# A nanobody against the helical face of Alba

The nanobody covers a mostly helical surface of Alba, a DNA/RNA-binding protein from Nitrososphaerota. Exposed leucine and methionine side chains form a greasy patch there, bordered by serines, threonines and an arginine.

Target sequence: MTSENSNKSNITEERNIIFIGTKPIMSYVSATLTQLSTRPSITIKARGKRITQAVDVSQMIVKRMDTVGYVISDVRISSDSLTSQDGKQRNVSNMEIDITKE

Starting nanobody: QVQLVESGGGLVQAGGSLRLSCAASGSISKFHLIGWYRQAPGKQRELVAAIFIGGKIGYADSVKGRFTLSRDNAKNTVYLQMNSLKPEDTAVYYCNVILNGDYWGQGTQVTVSS

Folding the sequences together gives this model.
């Protein structure tokens, strides 16, 4: 057993989460496909205006691959309340989308 | 960038076989997904079979046991062996590769007569 294989055999503690940011949408699609190649599920997370992109990434994957068993298995939404420097409360929306190979 | 050319389609009687080929004009070694899709008249395009990065292969339930996806890395070519063909397999078959972009071939017609 090589040290590289030993490290890879212990990667079960790695998170399978993709955070949507400012990269092109195909970068997130590619990253998600890479994670799904080794994992049974992946979570796509986004905040605020990035939520639309999270939906787009998830739909590009599942619409193309539903016949081979990929589905959206859960969608979780929430809102964080943050106090800004001016003392006003601001809400930030969150979304998590799970994609699973059944 | 990358051009994909399908071949091997045609007319075949039910129960027959066809082998589709998809030749890539450039390297596809860094693929995230290589797959075959099909679109029957009046239907949406659907994934038939795919190879994921890392080598996992997935098949649609409708073709499991009848279709086999393979590739020849030296030739930059992907194959779909289609056995025990049924009239419902009639469609245009498209090759797809996801690299840093989304690349499609022009399609090849498969017609299965009863």
């Amino acid at each position: 057993m090589t040290s590289e294989n030993s490290n890879k055999s212990n990667i079960t503690e790695e998170r399978n989460i993709i955070f949507i940011g400012t990269k092109p949408i195909m970068s997130y699609v590619s990253a998600t496909l890479t994670q799904l190649s080794t994992r049974p599920s992946i979570t796509i997370k986004a905040r605020g205006k990035r939520i639309t992109q999270a939906v787009d990434v998830s739909q590009m994957i599942v619409k193309r691959m539903d016949t081979v068993g990929y589905v959206i298995s859960d969608v979780r939404i929430s809102s964080d309340s943050l106090t800004s420097q001016d003392g006003k409360q601001r809400n930030v929306s969150n979304m998590e989308i799970d994609i699973t190979k059944e | 960038q990358v051009q994909l050319v399908e071949s091997g389609g045609g007319l075949v009687q039910a129960g027959g076989s066809l082998r589709l080929s998809c030749a890539a004009s450039g390297s596809i070694s860094k693929f995230h997904l290589i797959g075959w899709y099909r679109q029957a008249p009046g239907k949406q395009r659907e994934l038939v079979a795919a190879i994921f990065i890392g080598g996992k292969i997935g098949y649609a339930d409708s073709v499991k046991g009848r279709f086999t996806l393979s590739r020849d890395n030296a030739k930059n070519t992907v194959y779909l062996q289609m056995n025990s063909l049924k009239p419902e397999d009639t469609a245009v078959y498209y090759c797809n590769v996801i690299l840093n972009g989304d690349y499609w071939g022009q399609g090849t017609q498969v017609t299965v007569s009863s």

Numbering is sequential along each chain and follows no antibody scheme. Target residues are always labelled as such, and all others belong to the binder. Every structure and binding outcome here is computed, not measured.

At the start, Leu33 in CDR1, Phe52 in CDR2 and Ile98 in CDR3 cover the area around target Leu33 and Met65, while Asp102 pairs with target Arg64. This design is the initial running best, and each mutant is made from the running best of the moment.

1. Phe52 to Met with Lys56 to Leu: predicted affinity is greatly diminished versus the running best. Phe52 rests against target Met65 and Tyr70, and Lys56 against target Ser37. The mutant has no reliable pose, so its contacts are unknown. A flexible methionine may replace a flat ring poorly, though losing the lysine could also matter.

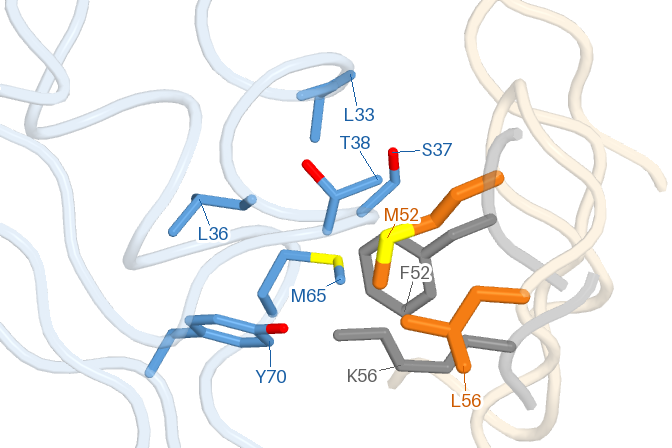
Phe52 to Met and Lys56 to Leu near target Ser37, Met65 and Tyr70, with old side chains gray, new ones orange and target residues blue. Dashes in these pictures mark polar contacts in a single prediction; only those that persist from model to model count as bonds in the text.

2. The predicted outcome for Phe52 to Glu, Lys56 to Arg and Tyr59 to Asp, compared with the running best, is a heavy loss. No convincing complex emerges. Tyr59 only grazes the target and arginine keeps the charge of Lys56, so suspicion falls on the glutamate, which would put a charge against nonpolar target Met65.

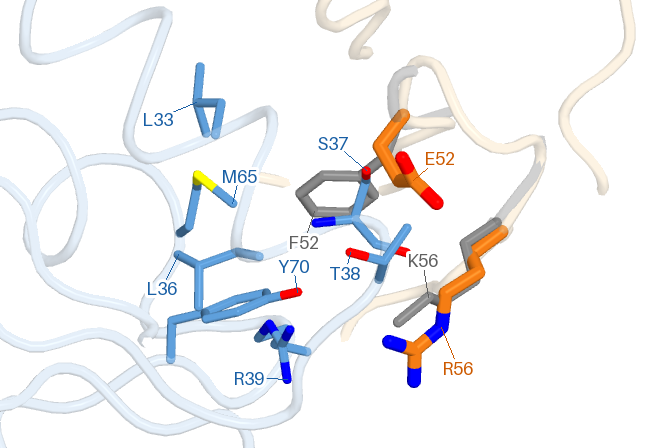
Phe52 to Glu and Lys56 to Arg, overlaid on the earlier pose near target Ser37, Met65 and Tyr70.

3. The binder with Ile53 to Pro, Asn96 to Asp and Asp102 to Tyr is predicted to fall far short of the running best. It cannot be placed with confidence. Proline could disturb the backbone hydrogen bond from Ile53 to target Ser37, and tyrosine cannot reproduce the salt bridge from Asp102 to target Arg64. Asn96 has little contact to lose.

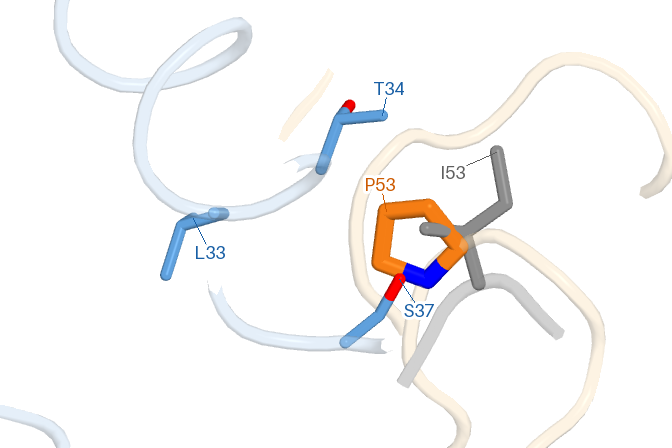
Ile53 to Pro beside target Leu33, Thr34 and Ser37.

4. The mutant with Ile98 to Thr and Leu99 to Tyr is expected to bind more weakly than the running best. Ile98 leans on target Leu33, while Leu99 bonds to target Ser30 through its backbone. The new pose is uncertain, but a smaller, more polar threonine plausibly covers the target leucine less well.

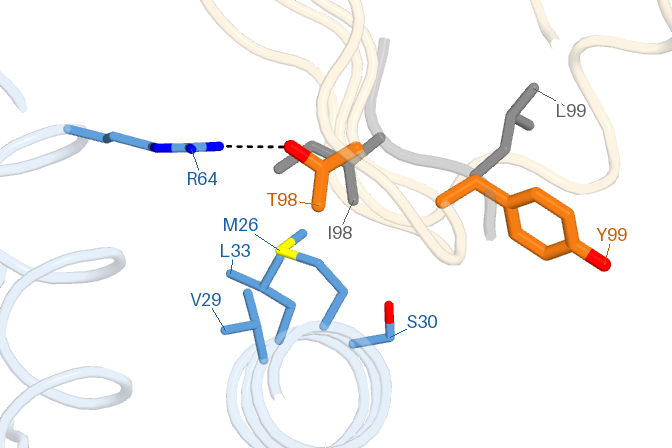
Ile98 to Thr and Leu99 to Tyr near target Met26, Ser30 and Leu33.

5. Computed affinity after His32 to Asn and Leu33 to Asn is sharply reduced. His32 contacts target Ser30 and Leu33 and hydrogen-bonds to target Thr34, while the binder's Leu33 meets target Leu33 and Met65. The mutant finds no settled pose, perhaps because two short amides make a poor cover for a greasy surface.

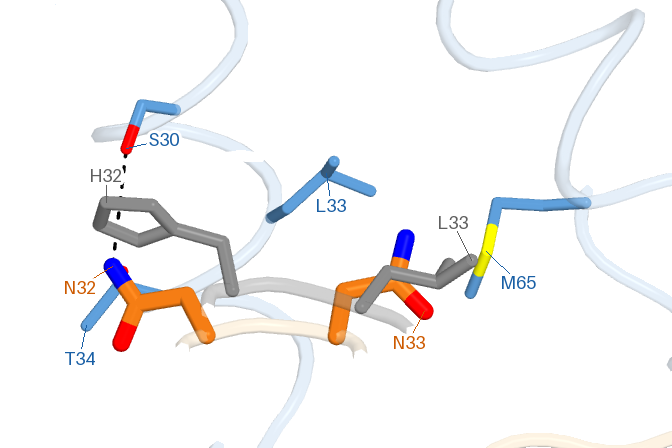
His32 to Asn and Leu33 to Asn near target Ser30, Leu33, Thr34 and Met65.

6. Leu33 to Phe, Tyr59 to Asp and Asn100 to Glu: predicted affinity improves over the running best, and all three carry forward. Phe33 keeps the contacts with target Leu33 and Met65, and target Leu33 now meets Phe52 instead of His32. Positions 59 and 100 stay at the fringe. The larger ring may fill the hydrophobic patch better, although its effect cannot be separated from those of the two acids.

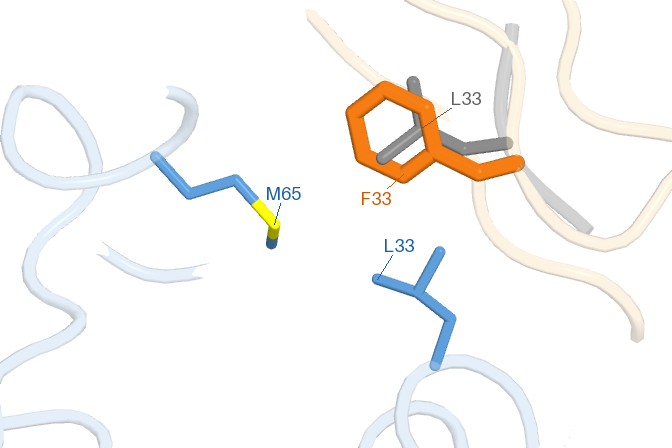
Leu33 to Phe beside target Leu33 and Met65.

7. Against the running best, the modelled outcome for Ile98 to Asp and Gly101 to Ala is a large loss. The mutant lacks a dependable pose. Aspartate would bring a charge to target Leu33, where isoleucine offers hydrocarbon. Gly101 scarcely reaches target Met26, but replacing it might restrict the shape of CDR3.

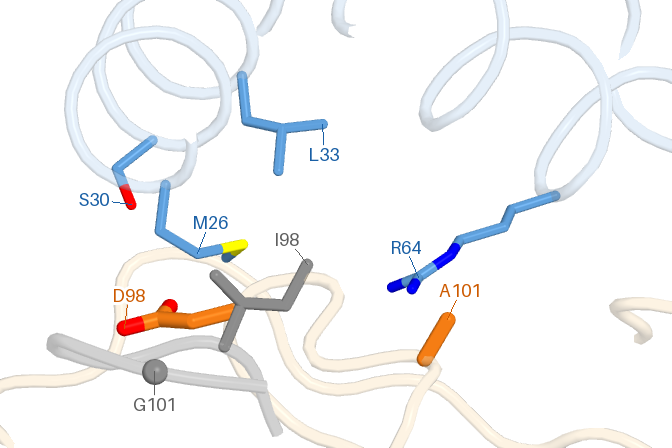
Ile98 to Asp and Gly101 to Ala, overlaid on the earlier pose near target Met26 and Leu33.

8. The binder with Phe52 to Leu and Asp59 to Tyr is predicted to underperform the running best badly. Phe52 now spans target Leu33, Leu36, Ser37, Met65 and Tyr70, whereas the mutant has no clear placement. Tyr59 merely restores a peripheral starting residue, which suggests that leucine, though hydrophobic, is too small to stand in for the ring.

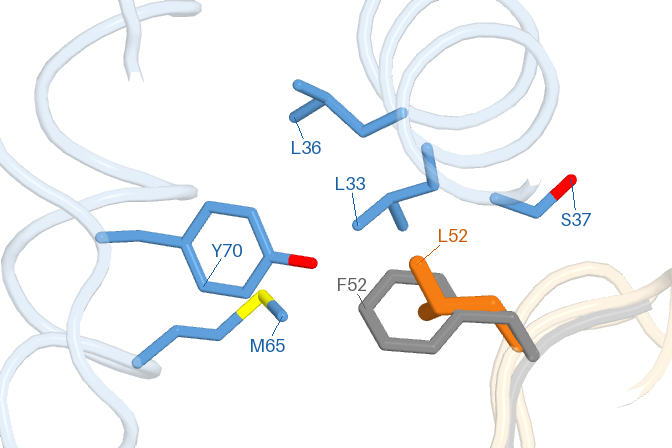
Phe52 to Leu among target Leu33, Leu36, Ser37, Met65 and Tyr70.

9. The mutant with His32 to Met and Phe52 to Tyr is expected to bind far more weakly than the running best. Its interface is unresolved. Methionine is a poor substitute in the hydrogen bond from His32 to target Thr34, and tyrosine adds a hydroxyl in largely nonpolar surroundings. Either could be responsible.

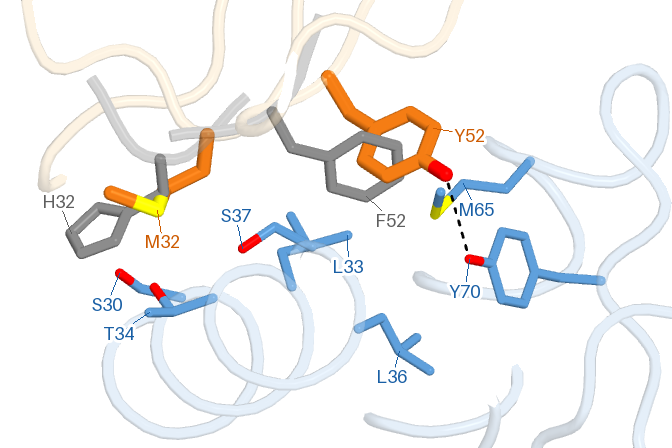
His32 to Met and Phe52 to Tyr near target Ser30, Thr34, Leu36 and Met65.

10. Predicted affinity after Asp59 to Glu and Asp102 to Ser is much reduced. No trustworthy pose results. Position 59 keeps its charge and only skims target Thr67 and Val68. The likelier cause is the loss of Asp102, which lies against target Met26 and offers target Arg64 a countercharge that serine lacks.

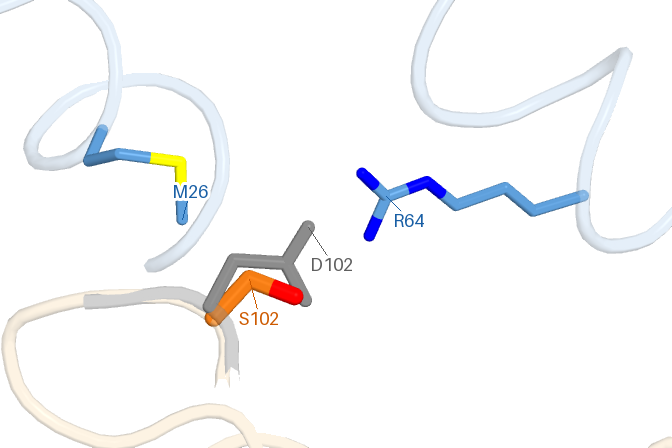
Asp102 to Ser, overlaid on the earlier pose beside target Met26 and Arg64.

11. Phe33 to Arg, Lys56 to Arg and Asn96 to His: computed affinity drops steeply versus the running best. In that design Lys56 hydrogen-bonds to target Tyr70 and the backbone of target Leu36, and Asn96 brushes target Arg64. The mutant's contacts cannot be assigned, but a charged Arg33 facing target Leu33 and Met65 seems the most probable mismatch.

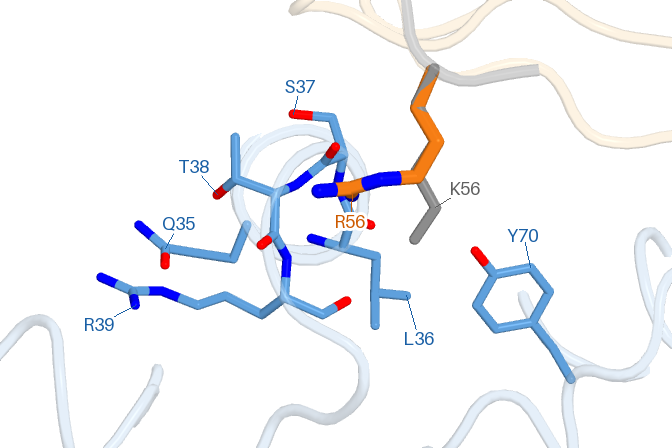
Lys56 to Arg, overlaid on the earlier pose near target Leu36, Ser37 and Tyr70.

12. The predicted outcome for Ile57 to Thr and Leu99 to Gly, relative to the running best, is a gain, and both are kept. Position 57 has no consistent target contact before or after. Gly99 retains the backbone hydrogen bond to target Ser30, which needs no side chain. The contacts do not explain the improvement.

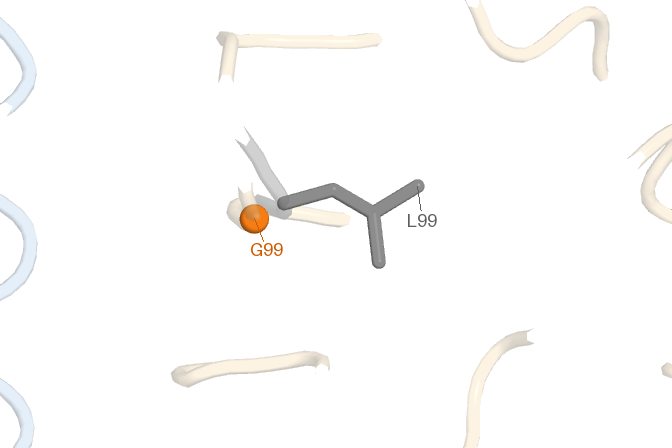
Leu99 to Gly, with no target residue close enough to be drawn.

13. The binder with Phe52 to Tyr and Ile53 to Thr is predicted to trail the running best by a wide margin. It yields no credible pose. Both mutations add a hydroxyl to a packing position, one facing target Leu33 and Met65 and the other target Thr34. Burying these groups without hydrogen-bond partners may be costly.

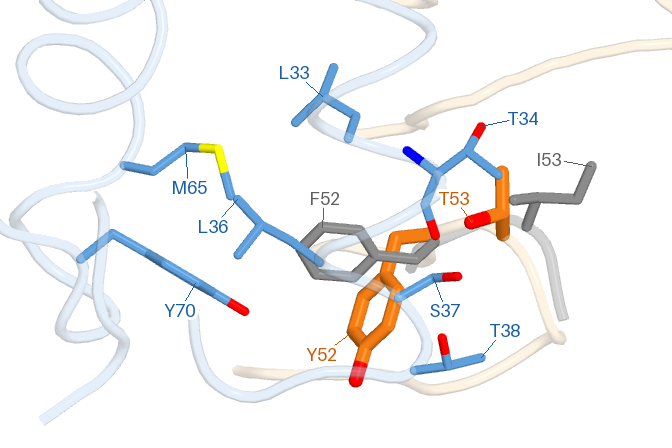
Phe52 to Tyr and Ile53 to Thr, overlaid on the earlier pose near target Leu33, Thr34, Ser37 and Met65.

14. The mutant with Ile53 to Leu and Lys56 to Met is expected to bind much more weakly than the running best. Its position on the target is uncertain. Methionine lacks the amino group with which lysine can bond to target Tyr70 and the target Leu36 backbone. Leucine branches differently from isoleucine and may also fit target Thr34 less well.

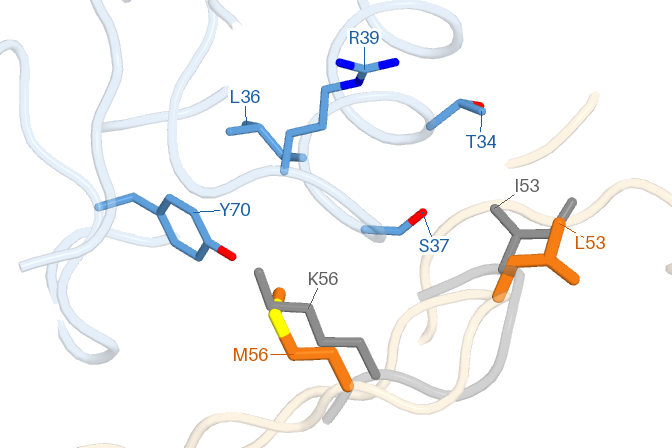
Ile53 to Leu and Lys56 to Met near target Thr34, Leu36, Ser37 and Tyr70.

15. Modelled affinity after Ile34 to Glu and Gly58 to Val is improved, and this mutant becomes the running best. Val58 settles against target Val68, which glycine hardly reaches. Ile98 gains contact with target Met26, while Lys56 gives up its bond to target Tyr70. Added hydrophobic packing is a reasonable explanation, though position 34, without steady target contact as either residue, could act indirectly.

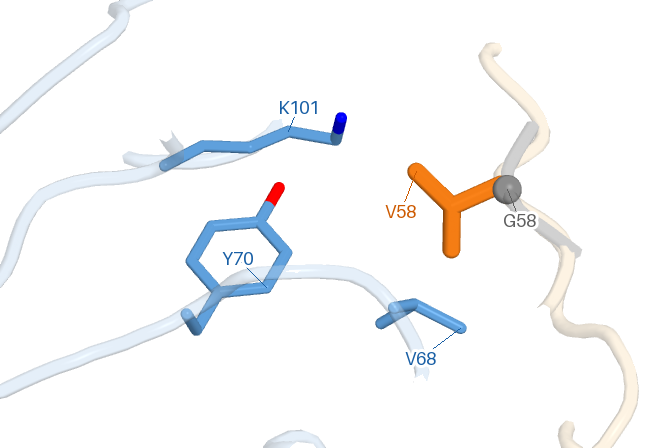
Gly58 to Val near target Val68, Tyr70 and Lys101.

16. Phe33 to Tyr, Phe52 to Tyr and Asn96 to Leu: predicted affinity falls far below that of the running best. No well-defined complex forms. Both phenylalanines press on target Leu33 and Met65, so two new hydroxyls could crowd this patch or be stranded from water. A contribution from Leu96, at the edge near target Arg64, cannot be excluded.

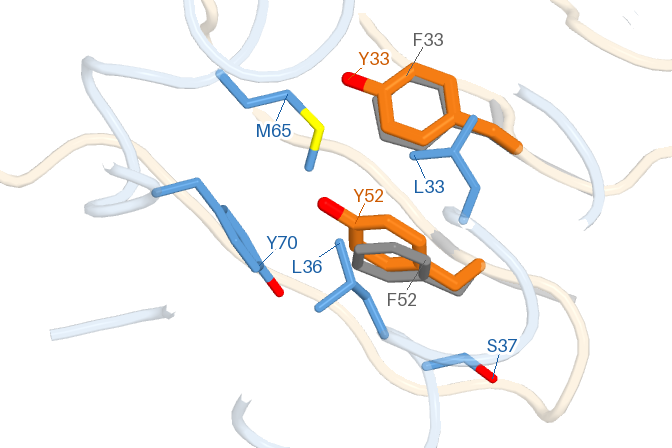
Phe33 to Tyr and Phe52 to Tyr, overlaid on the earlier pose near target Leu33, Leu36 and Met65.

17. Compared with the running best, the computed outcome for Ile53 to Leu and Ile98 to Leu is a severe loss. Leu98 preserves the contacts with target Met26 and Leu33, and Tyr37 gains a hydrogen bond to the backbone of target Arg64. Leu53, however, leaves target Thr34 and only grazes target Ser37. This points to shape at position 53, since even an isomer can miss a contact, though neither mutation is tested alone.

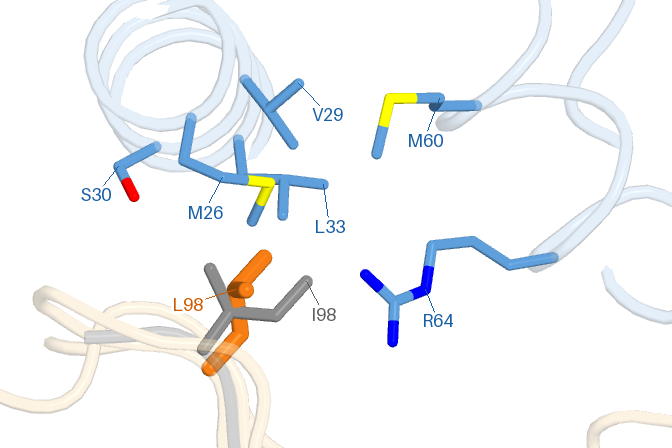
Ile98 to Leu near target Met26, Val29 and Leu33.

18. The binder with Lys56 to Arg, Gly99 to Arg and Asp102 to Glu is predicted to underperform the running best. Arg56 keeps the lysine's contacts and adds a hydrogen bond to target Tyr70, and Arg99 keeps the backbone bond to target Ser30. Glu102 still pairs with target Arg64 but loses the aspartate's packing against target Met26 and Met60. That loss may outweigh the new bond, so preserving charge need not preserve fit.

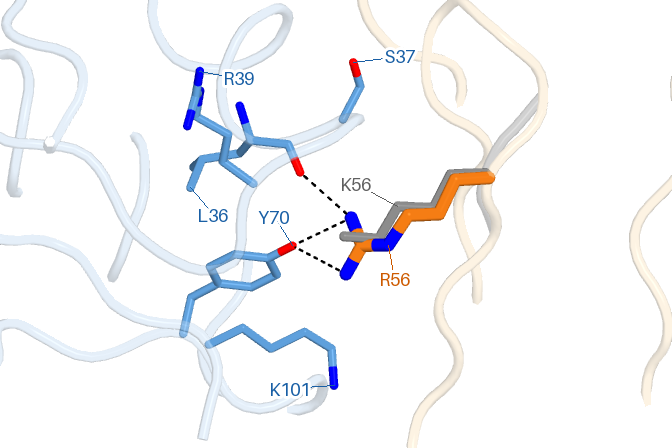
Lys56 to Arg near target Leu36, Ser37, Arg39 and Tyr70.

19. The mutant with Phe33 to Trp, Phe52 to Met and Asp102 to Val is expected to bind far more weakly than the running best. Its pose is too uncertain to read. The mutations reshape both side chains covering target Leu33 and Met65 and remove the charge that pairs with target Arg64, so any of them could contribute.

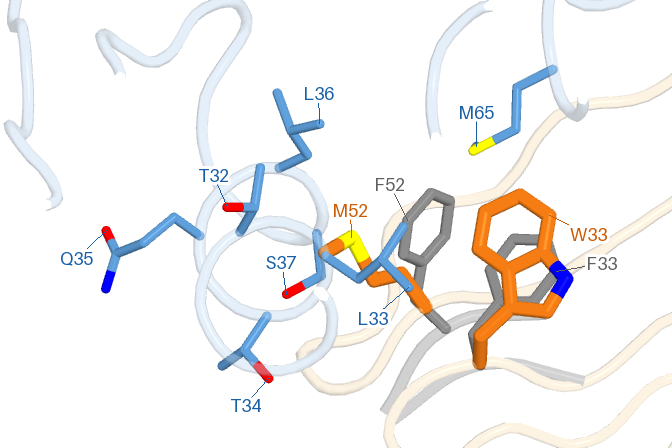
Phe33 to Trp and Phe52 to Met, overlaid on the earlier pose near target Leu33, Leu36, Ser37 and Met65.

The best design overall is mutant 15, which is predicted to bind far better than the starting nanobody and has a confidently modelled interface. It carries Leu33 to Phe, Ile34 to Glu, Ile57 to Thr, Gly58 to Val, Tyr59 to Asp, Leu99 to Gly and Asn100 to Glu.

Final nanobody: QVQLVESGGGLVQAGGSLRLSCAASGSISKFHFEGWYRQAPGKQRELVAAIFIGGKTVDADSVKGRFTLSRDNAKNTVYLQMNSLKPEDTAVYYCNVIGEGDYWGQGTQVTVSS

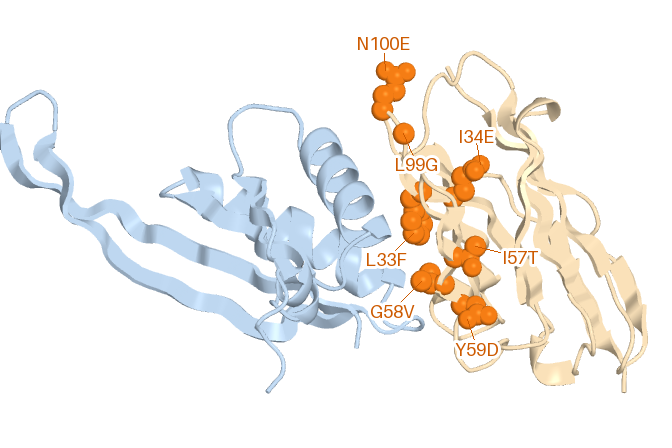
The whole final complex, with the target pale blue, the binder pale orange and side chains that differ from the start as orange spheres.

Because every mutant combines mutations, the preferences of this target at single positions are inferences. The predictions favor a closely fitted hydrophobic center, with phenylalanines at 33 and 52 over target Leu33 and Met65. Around it they favor branched nonpolar side chains: Ile53 against target Thr34, Val58 against target Val68, and Ile98 against target Met26 and Leu33. The unchanged framework extends this surface, with Leu47 on target Met65 and Val68, and Tyr37 and Trp104 on target Arg64.

At the polar rim, the predictions favor His32 bonding to target Thr34, Lys56 bonding to the backbone of target Leu36, and a short acid, Asp102, that pairs with target Arg64 while lying against target Met26 and Met60. Position 99 reaches target Ser30 through its backbone, so glycine suffices, and acids are tolerated at peripheral positions 59 and 100.

The predictions disfavor charges or polar groups at 33, 52 and 98, and removal of the acid at 102. Even conservative swaps, such as tyrosine at 52 or leucine at 53, appear only in mutants with much weaker predicted binding, which suggests that this surface wants the matching shape as well as the matching chemistry.